# A nanobody on the helical face of GADD45 alpha

Let's start with the surface this nanobody covered on its target, growth arrest and DNA damage-inducible protein GADD45 alpha. It was mostly helical, with a strip of nonpolar side chains leading to an acidic patch where a helix gave way to a loop.

The target sequence: MTLEEFSAGEQKTERMDKVGDALEEVLSKALSQRTITVGVYEAAKLLNVDPDNVVLCLLAADEDDDRDVALQIHFTLIQAFCCENDINILRVSNPGRLAELLLLETDASPAASEGAEQPPDLHCVLVTNPHSSQWKDPALSQLICFCRESRYMDQWVPVINLPER

The starting nanobody: QVQLQESGGGLVQAGGSLRLSCAASGSILSDGFMGWYRQAPGKQREFVAISGKHRTRYAGSVKGRFTISRDNAKNTVYLQMNSLEPEDTAVYYCNVNELDDLYWGQGTQVTVSA

Modelled complex:
Amino acid sequence: MTLEEFSAGEQKTERMDKVGDALEEVLSKALSQRTITVGVYEAAKLLNVDPDNVVLCLLAADEDDDRDVALQIHFTLIQAFCCENDINILRVSNPGRLAELLLLETDASPAASEGAEQPPDLHCVLVTNPHSSQWKDPALSQLICFCRESRYMDQWVPVINLPER
Amino acid sequence: QVQLQESGGGLVQAGGSLRLSCAASGSILSDGFMGWYRQAPGKQREFVAISGKHRTRYAGSVKGRFTISRDNAKNTVYLQMNSLEPEDTAVYYCNVNELDDLYWGQGTQVTVSA
């Protein structure tokens, strides 16, 4: 079954739509609260130093990334680490949408002088918990519940699709 | 710094078994990961198995046939490969993650004949 056949509508589930909405909300809040870390290297460093502060790990890759052996090795290590330490981890199926969400929240510069900077590495995104009240977030609770259910079914890195807007 | 020495590769008939060993010298983190990757001719290096302190993980293509294990007293990781198929033919690489650094062995050839 292709993604086109699956995502066309009749076969989608209300539950997966709600989980995708929850992920979008969690990411938007993490950006505004500055509880987000982006980049494979940056994520690996934070996981090594302060894993107990990480509430969610996202992996994102497109088809071309499957040919990047170094990236795949880092993904394997991050997955093994999260699984060893019971850190919630998931994969985003539409990395383009993830990039739109994260860059829109940081897009304050005018278009005049930009293009020379390297784009941010969005292959790995961590959400950390800097506030005690963040666990009261229903969207985050829904994601954590989904990740736990997936682990019980031996699906340690479930795949979520962010809603297209 | 970590240096890795692999052994145990060779030629085996389909359905057979091999046991790979990878001895690590130098300092190793108690919480480090030791693993196995492989690279077949014309293909990219791919994940096979990884062992952390408490858990092991396997690539789907080898789950149930391959077993990773560690002997911490010898600083050695093993890969027991059973029910070998010609598609398992590859150079097998040991690796160790120490903090942010990756260390690789030189590789050992495994050839599975039909």

Both the structures and the binding effects were computed from modelled interfaces; none was measured. I'll number each chain sequentially, without an antibody scheme.

At the outset, the nanobody's framework lay against target Ile73 and Thr76. Of its binding loops, CDR1 covered target Ala80 and Phe81, CDR2 met Glu84 and Asp86, and CDR3 reached Leu77 and Asn48. A script chose the swaps, building each candidate on the best design so far, which I'll call the current lead.

## Along the central helix

The first candidate carried F33N, in CDR1, where the binder's Phe33 had rested on target Ala80, Phe81 and Glu84. For this variant, predicted affinity declined sharply. No reliable binding arrangement emerged, plausibly because a small polar amide could not replace a broad nonpolar ring.

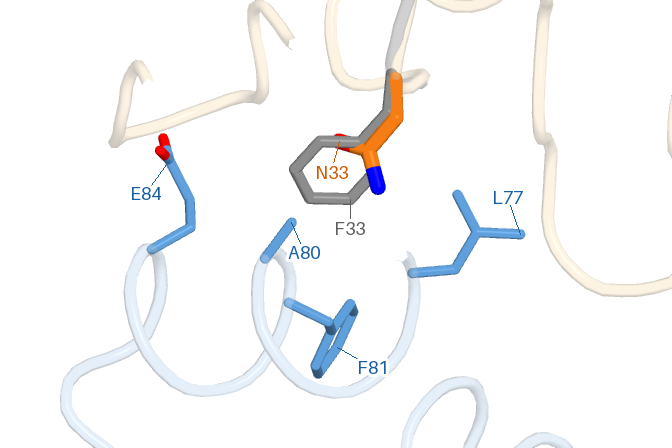
F33N overlaid on the earlier pose near target Ala80, Phe81 and Glu84, with the old side chain gray, the new one orange and target residues blue. Each close-up shows one of several predicted models, with close polar atoms joined by dashes; some don't hold up in repeat predictions, and the text doesn't count them.

Next came R57V, in CDR2, replacing an arginine that lay against target Ala80 and Cys83. With it installed, the nanobody was predicted to be a far inferior binder. Valine touched target Ala80 and Phe81, but the binder shifted, and other residues lost their contacts with target Ala80, Trp156 and Asn48. The short side chain may have reached the helix only by unseating the rest.

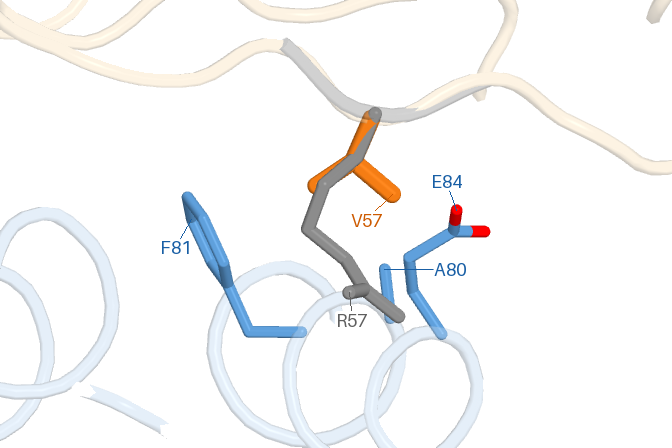
R57V near target Ala80, Phe81 and Glu84, with the old binder overlaid on the new pose.

L102Y changed a CDR3 leucine that only grazed target Ile73 and Leu77. Modelled engagement of the target waned markedly. Tyrosine found no lasting contact. So light a touch hardly explained so large a loss, although the ring may have fitted the loop poorly.

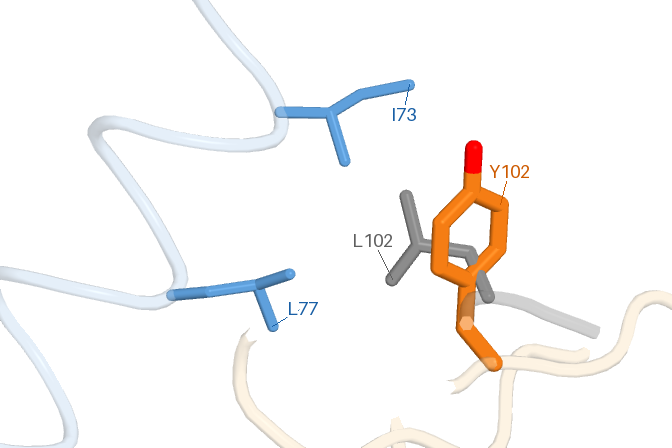
L102Y beside target Ile73 and Leu77.

Also in CDR3, N97I replaced an asparagine that sat against target Leu77. In its presence, predicted binding appeared diminished. Isoleucine met the same leucine, so the contacts gave no explanation; perhaps its branched shape was awkward there.

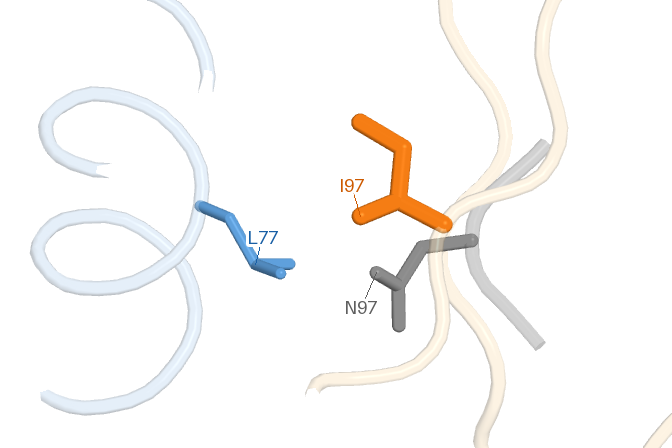
N97I beside target Leu77.

## The acidic patch

H54R took us to CDR2, where the binder's His54 leaned on target Glu84 and hydrogen-bonded to it through both backbone and side chain. Computed affinity improved, and this candidate became the current lead. Arginine kept the packing and the bond from its own backbone, bonded to the backbone of Glu84, and added a salt bridge to target Asp86. A longer, dependably positive side chain probably suited this acidic spot.

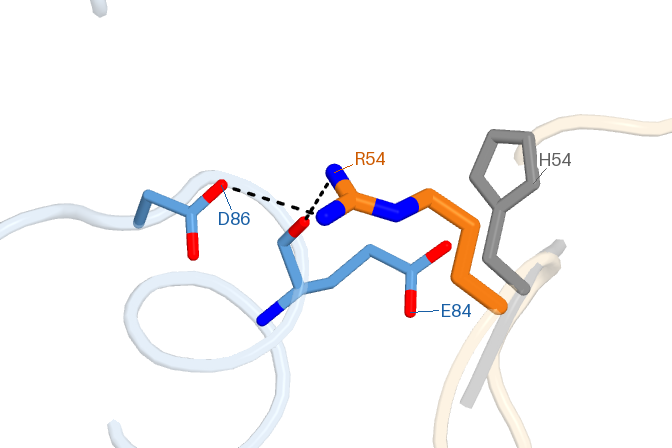
H54R with target Glu84 and Asp86.

R54Y then exchanged that arginine, partner to target Glu84 and Asp86, for tyrosine. The result was expected to be an inferior binder. Tyrosine still rested on Glu84 and bonded to it through its own backbone, but the other hydrogen bond and the salt bridge were gone, again suggesting that charge mattered.

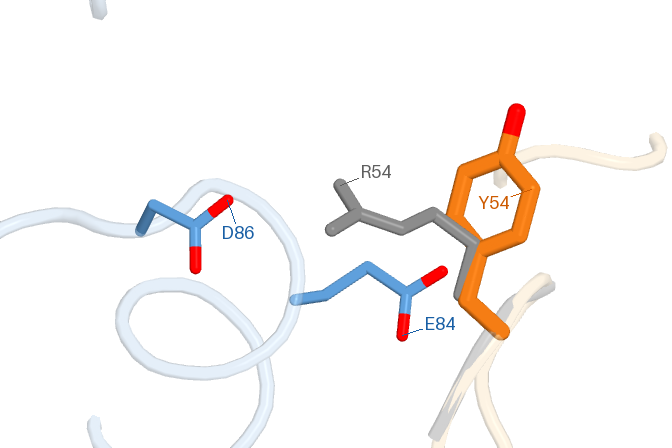
R54Y with target Glu84 and Asp86.

## The helix face and its flanks

Back in CDR1, F33I replaced the ring covering target Ala80, Phe81 and Glu84. Predicted engagement waned steeply. Isoleucine reached Ala80 and Phe81 but missed Glu84. Being nonpolar was apparently insufficient without the ring's reach and flat shape.

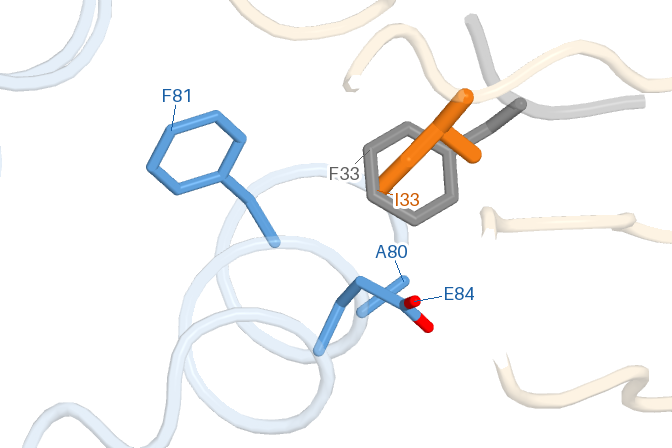
F33I against target Ala80, Phe81 and Glu84.

One candidate combined G52S, R57K, L99E and L102D. In the current lead, binder Arg57 lay along target Gln79, Ala80 and Cys83 and hydrogen-bonded to Gln79. Binder Gly52 brushed target Glu84, Leu99 brushed Asn48, and Leu102 brushed Ile73 and Leu77. With these swaps present, modelled binding appeared greatly diminished. The nanobody could not be placed with confidence. Two new acids near a nonpolar surface may have been costly, but no single swap could be blamed.

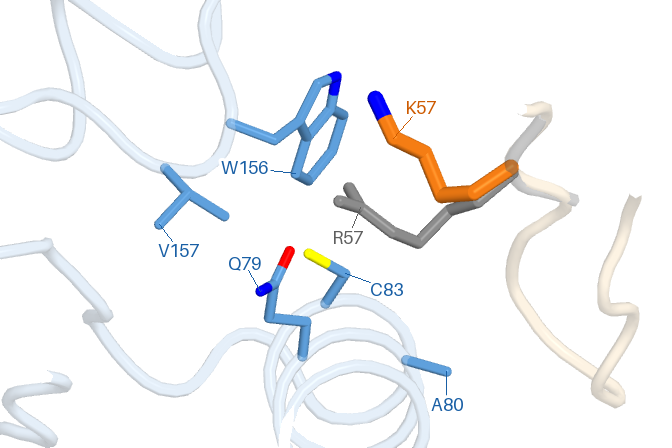
R57K overlaid on the earlier pose near target Gln79, Ala80 and Cys83.

L99A trimmed the CDR3 leucine that skimmed target Asn48. For this variant, predicted affinity held steady, and the current lead stayed. Alanine skimmed the same residue, suggesting that the larger side chain contributed little at this stage.

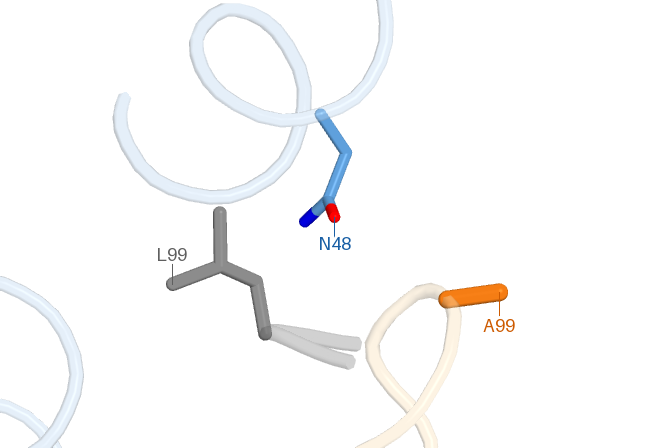
L99A near target Asn48, with the old binder overlaid on the new pose.

L102R put arginine where leucine had lightly touched target Ile73 and Leu77. With it installed, the design was predicted to be a much poorer binder. Its position on the target became uncertain. Since tyrosine had also fared badly, I would suspect a need for leucine's size and nonpolar character, beyond simply avoiding charge.

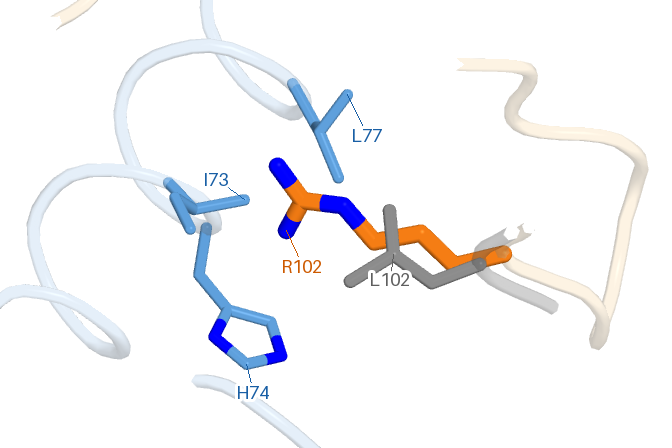
L102R overlaid on the earlier pose near target Ile73, His74 and Leu77.

## Around the end of the helix

K53G, R55H, L99R and D100I arrived together. The backbones of binder Lys53 and Arg55 had bonded to target Glu84. Arg55 also bonded to the backbone of target Cys83, paired with Asp86 and rested on Trp156. In CDR3, Leu99 grazed target Asn48 and Asp100 hydrogen-bonded to it. Computed engagement fell away badly. No dependable complex emerged; disturbing two loops at once may have removed too much support, though the individual effects could not be separated.

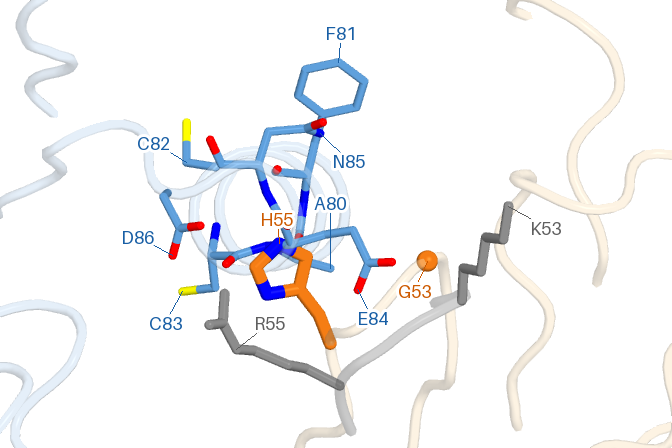
R55H and K53G overlaid on the earlier pose near target Cys83, Glu84 and Asp86.

R55N changed only the arginine that linked target Cys83, Glu84, Asp86 and Trp156. In its presence, predicted binding appeared severely diminished. Asparagine held only Glu84, through hydrogen bonds. Elsewhere, binder Leu99 gained contact with target Ala44, while Arg57 lost its packing against target Gln79. A short neutral amide probably lacked the reach and charge to tie this corner together.

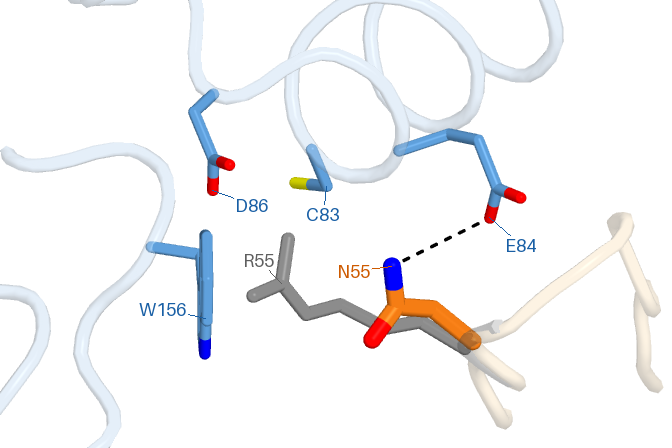
R55N among target Cys83, Glu84, Asp86 and Trp156.

R57S shortened the arginine that bonded to target Gln79 and stretched over Ala80 and Cys83. Predicted affinity declined heavily. Serine kept no regular contact, although binder Arg55 gained packing against target Cys83. As with valine, the likely problem was losing a long side chain able to lie along the helix.

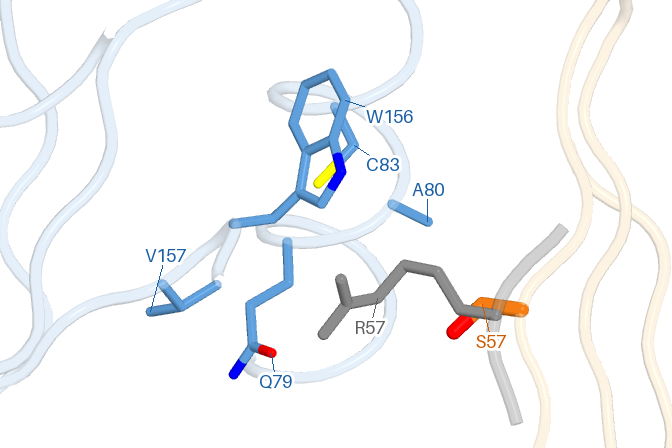
R57S near target Gln79, Ala80 and Cys83.

R54K substituted lysine for the arginine holding target Glu84 and Asp86. With it installed, the nanobody was expected to be a roughly equivalent binder, and the current lead kept arginine. Lysine reproduced the contacts, salt bridge included, and binder Arg55 gained a bond to the backbone of target Glu84. Either long, positive side chain seemed to serve.

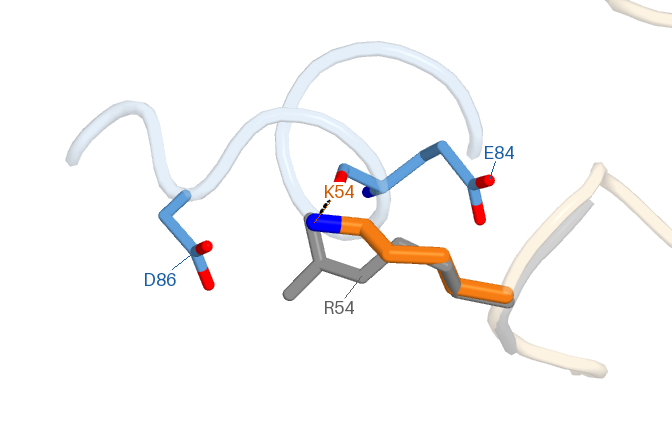
R54K with target Glu84 and Asp86.

## The nonpolar strip and the binding loops

F33Y added a hydroxyl to the ring seated on target Ala80, Phe81 and Glu84. Modelled engagement waned dramatically. There was no trustworthy arrangement to inspect, but a snug site might have offered the hydroxyl neither room nor a partner.

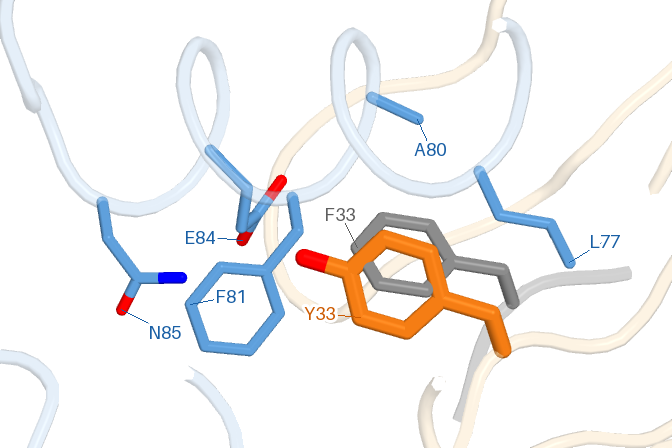
F33Y near target Leu77, Ala80, Phe81 and Glu84.

E98N altered a CDR3 glutamate that had no consistent contact with the target. In its presence, predicted binding appeared enhanced, and it joined H54R in the current lead. Asparagine made no consistent contact either, but the neighbouring Leu99 now settled against target Ala44. The benefit was probably indirect, through the loop's shape or the removal of a negative charge.

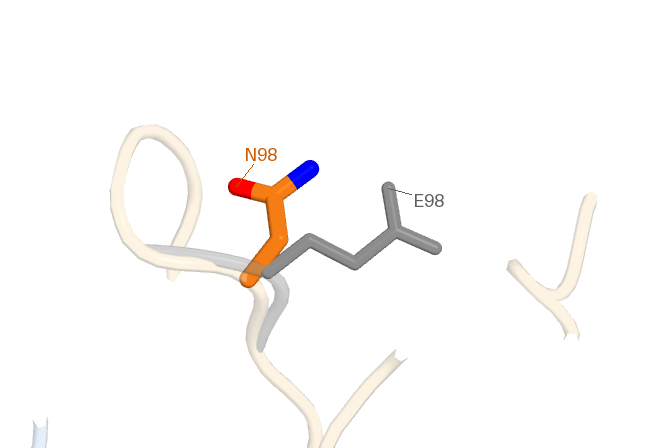
E98N, with no target residue close enough to be drawn.

Another candidate brought together F33W, K53Q, L99I and D100G. Binder Phe33 had covered target Ala80, Phe81 and Glu84, the Lys53 backbone bonded to Glu84, and Asp100 bonded to Asn48. Binder Leu99 by now nestled among target Ala44, Leu47, Asn48, Leu77, Ile78 and Phe81. Computed affinity declined drastically. The binding geometry was left unresolved. Tryptophan may have crowded a sensitive position, but any of the other swaps could have contributed.

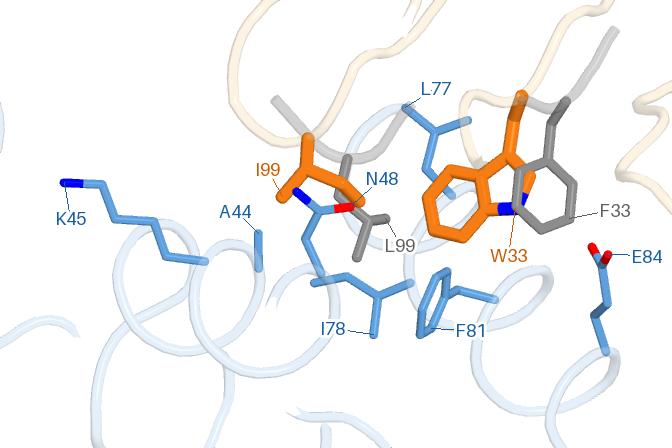
L99I and F33W near target Ala44, Asn48, Leu77, Phe81 and Glu84.

Then came R54K, N97A, D100L and D101E. Binder Arg54 had held target Glu84 and Asp86, Asn97 touched Leu77, Asp100 bonded to Asn48, and Asp101 had no regular target partner. With these installed, the nanobody was predicted to be a superior binder and became the current lead. Lys54 and Ala97 preserved their predecessors' contacts, and Glu101 remained unengaged. Leu100 traded the hydrogen bond for packing against target Ala44 and Asn48, while binder Leu99 let go of Asn48. Extra nonpolar coverage was a plausible reason, but only R54K had been tried alone, with little effect, so the credit belonged to the combination.

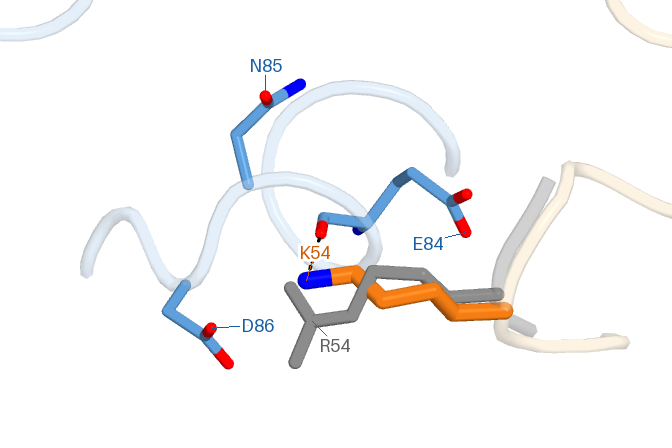
R54K with target Glu84, Asn85 and Asp86.

## What this surface asked of a binder

That candidate was the best overall, with predicted binding far better than at the start. Relative to the starting nanobody, it carried H54K, N97A, E98N, D100L and D101E, and its interface was modelled with confidence.

Its sequence: QVQLQESGGGLVQAGGSLRLSCAASGSILSDGFMGWYRQAPGKQREFVAISGKKRTRYAGSVKGRFTISRDNAKNTVYLQMNSLEPEDTAVYYCNVANLLELYWGQGTQVTVSA

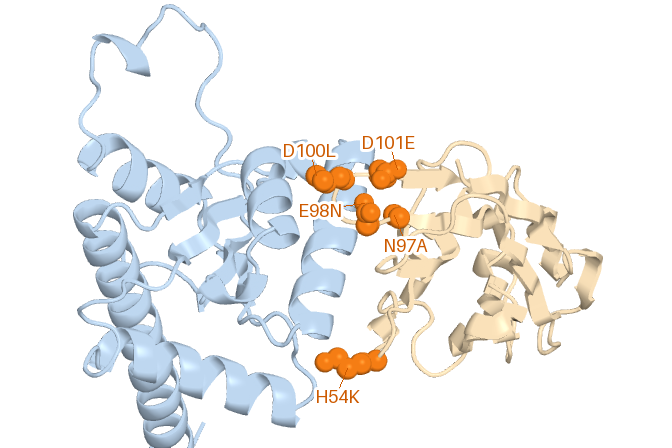
The whole final complex, with the target pale blue, the binder pale orange and side chains that differ from the start as orange spheres.

So what did the predictions favor? At the center, they favored phenylalanine at binder position 33, over target Ala80 and Phe81. At the acidic patch, they favored long, positive side chains: lysine or arginine at 54 and arginine at 55, both reaching target Asp86. Arginine at 57 lay along the adjoining helix, and the CDR2 backbone gripped target Glu84.

In CDR3, they favored leucine at 102 beside target Ile73, and asparagine over glutamate at 98. Alanine at 97 and leucine at 100 were supported only as part of a group. Leu99 ended up in a nonpolar patch, although alanine had done about as well earlier. The framework also carried contacts, which went untested: Tyr37 and Trp104 on target Ile73, Phe47 on Thr76, Gln44 by Asp66, and Lys63 paired with Asp154.

What the predictions advised against was reshaping the binder's ring at 33, putting short side chains at 55 or 57, giving up the charge at 54, placing isoleucine at 97, or introducing a large polar or charged residue at 102, however light that position's contacts first looked.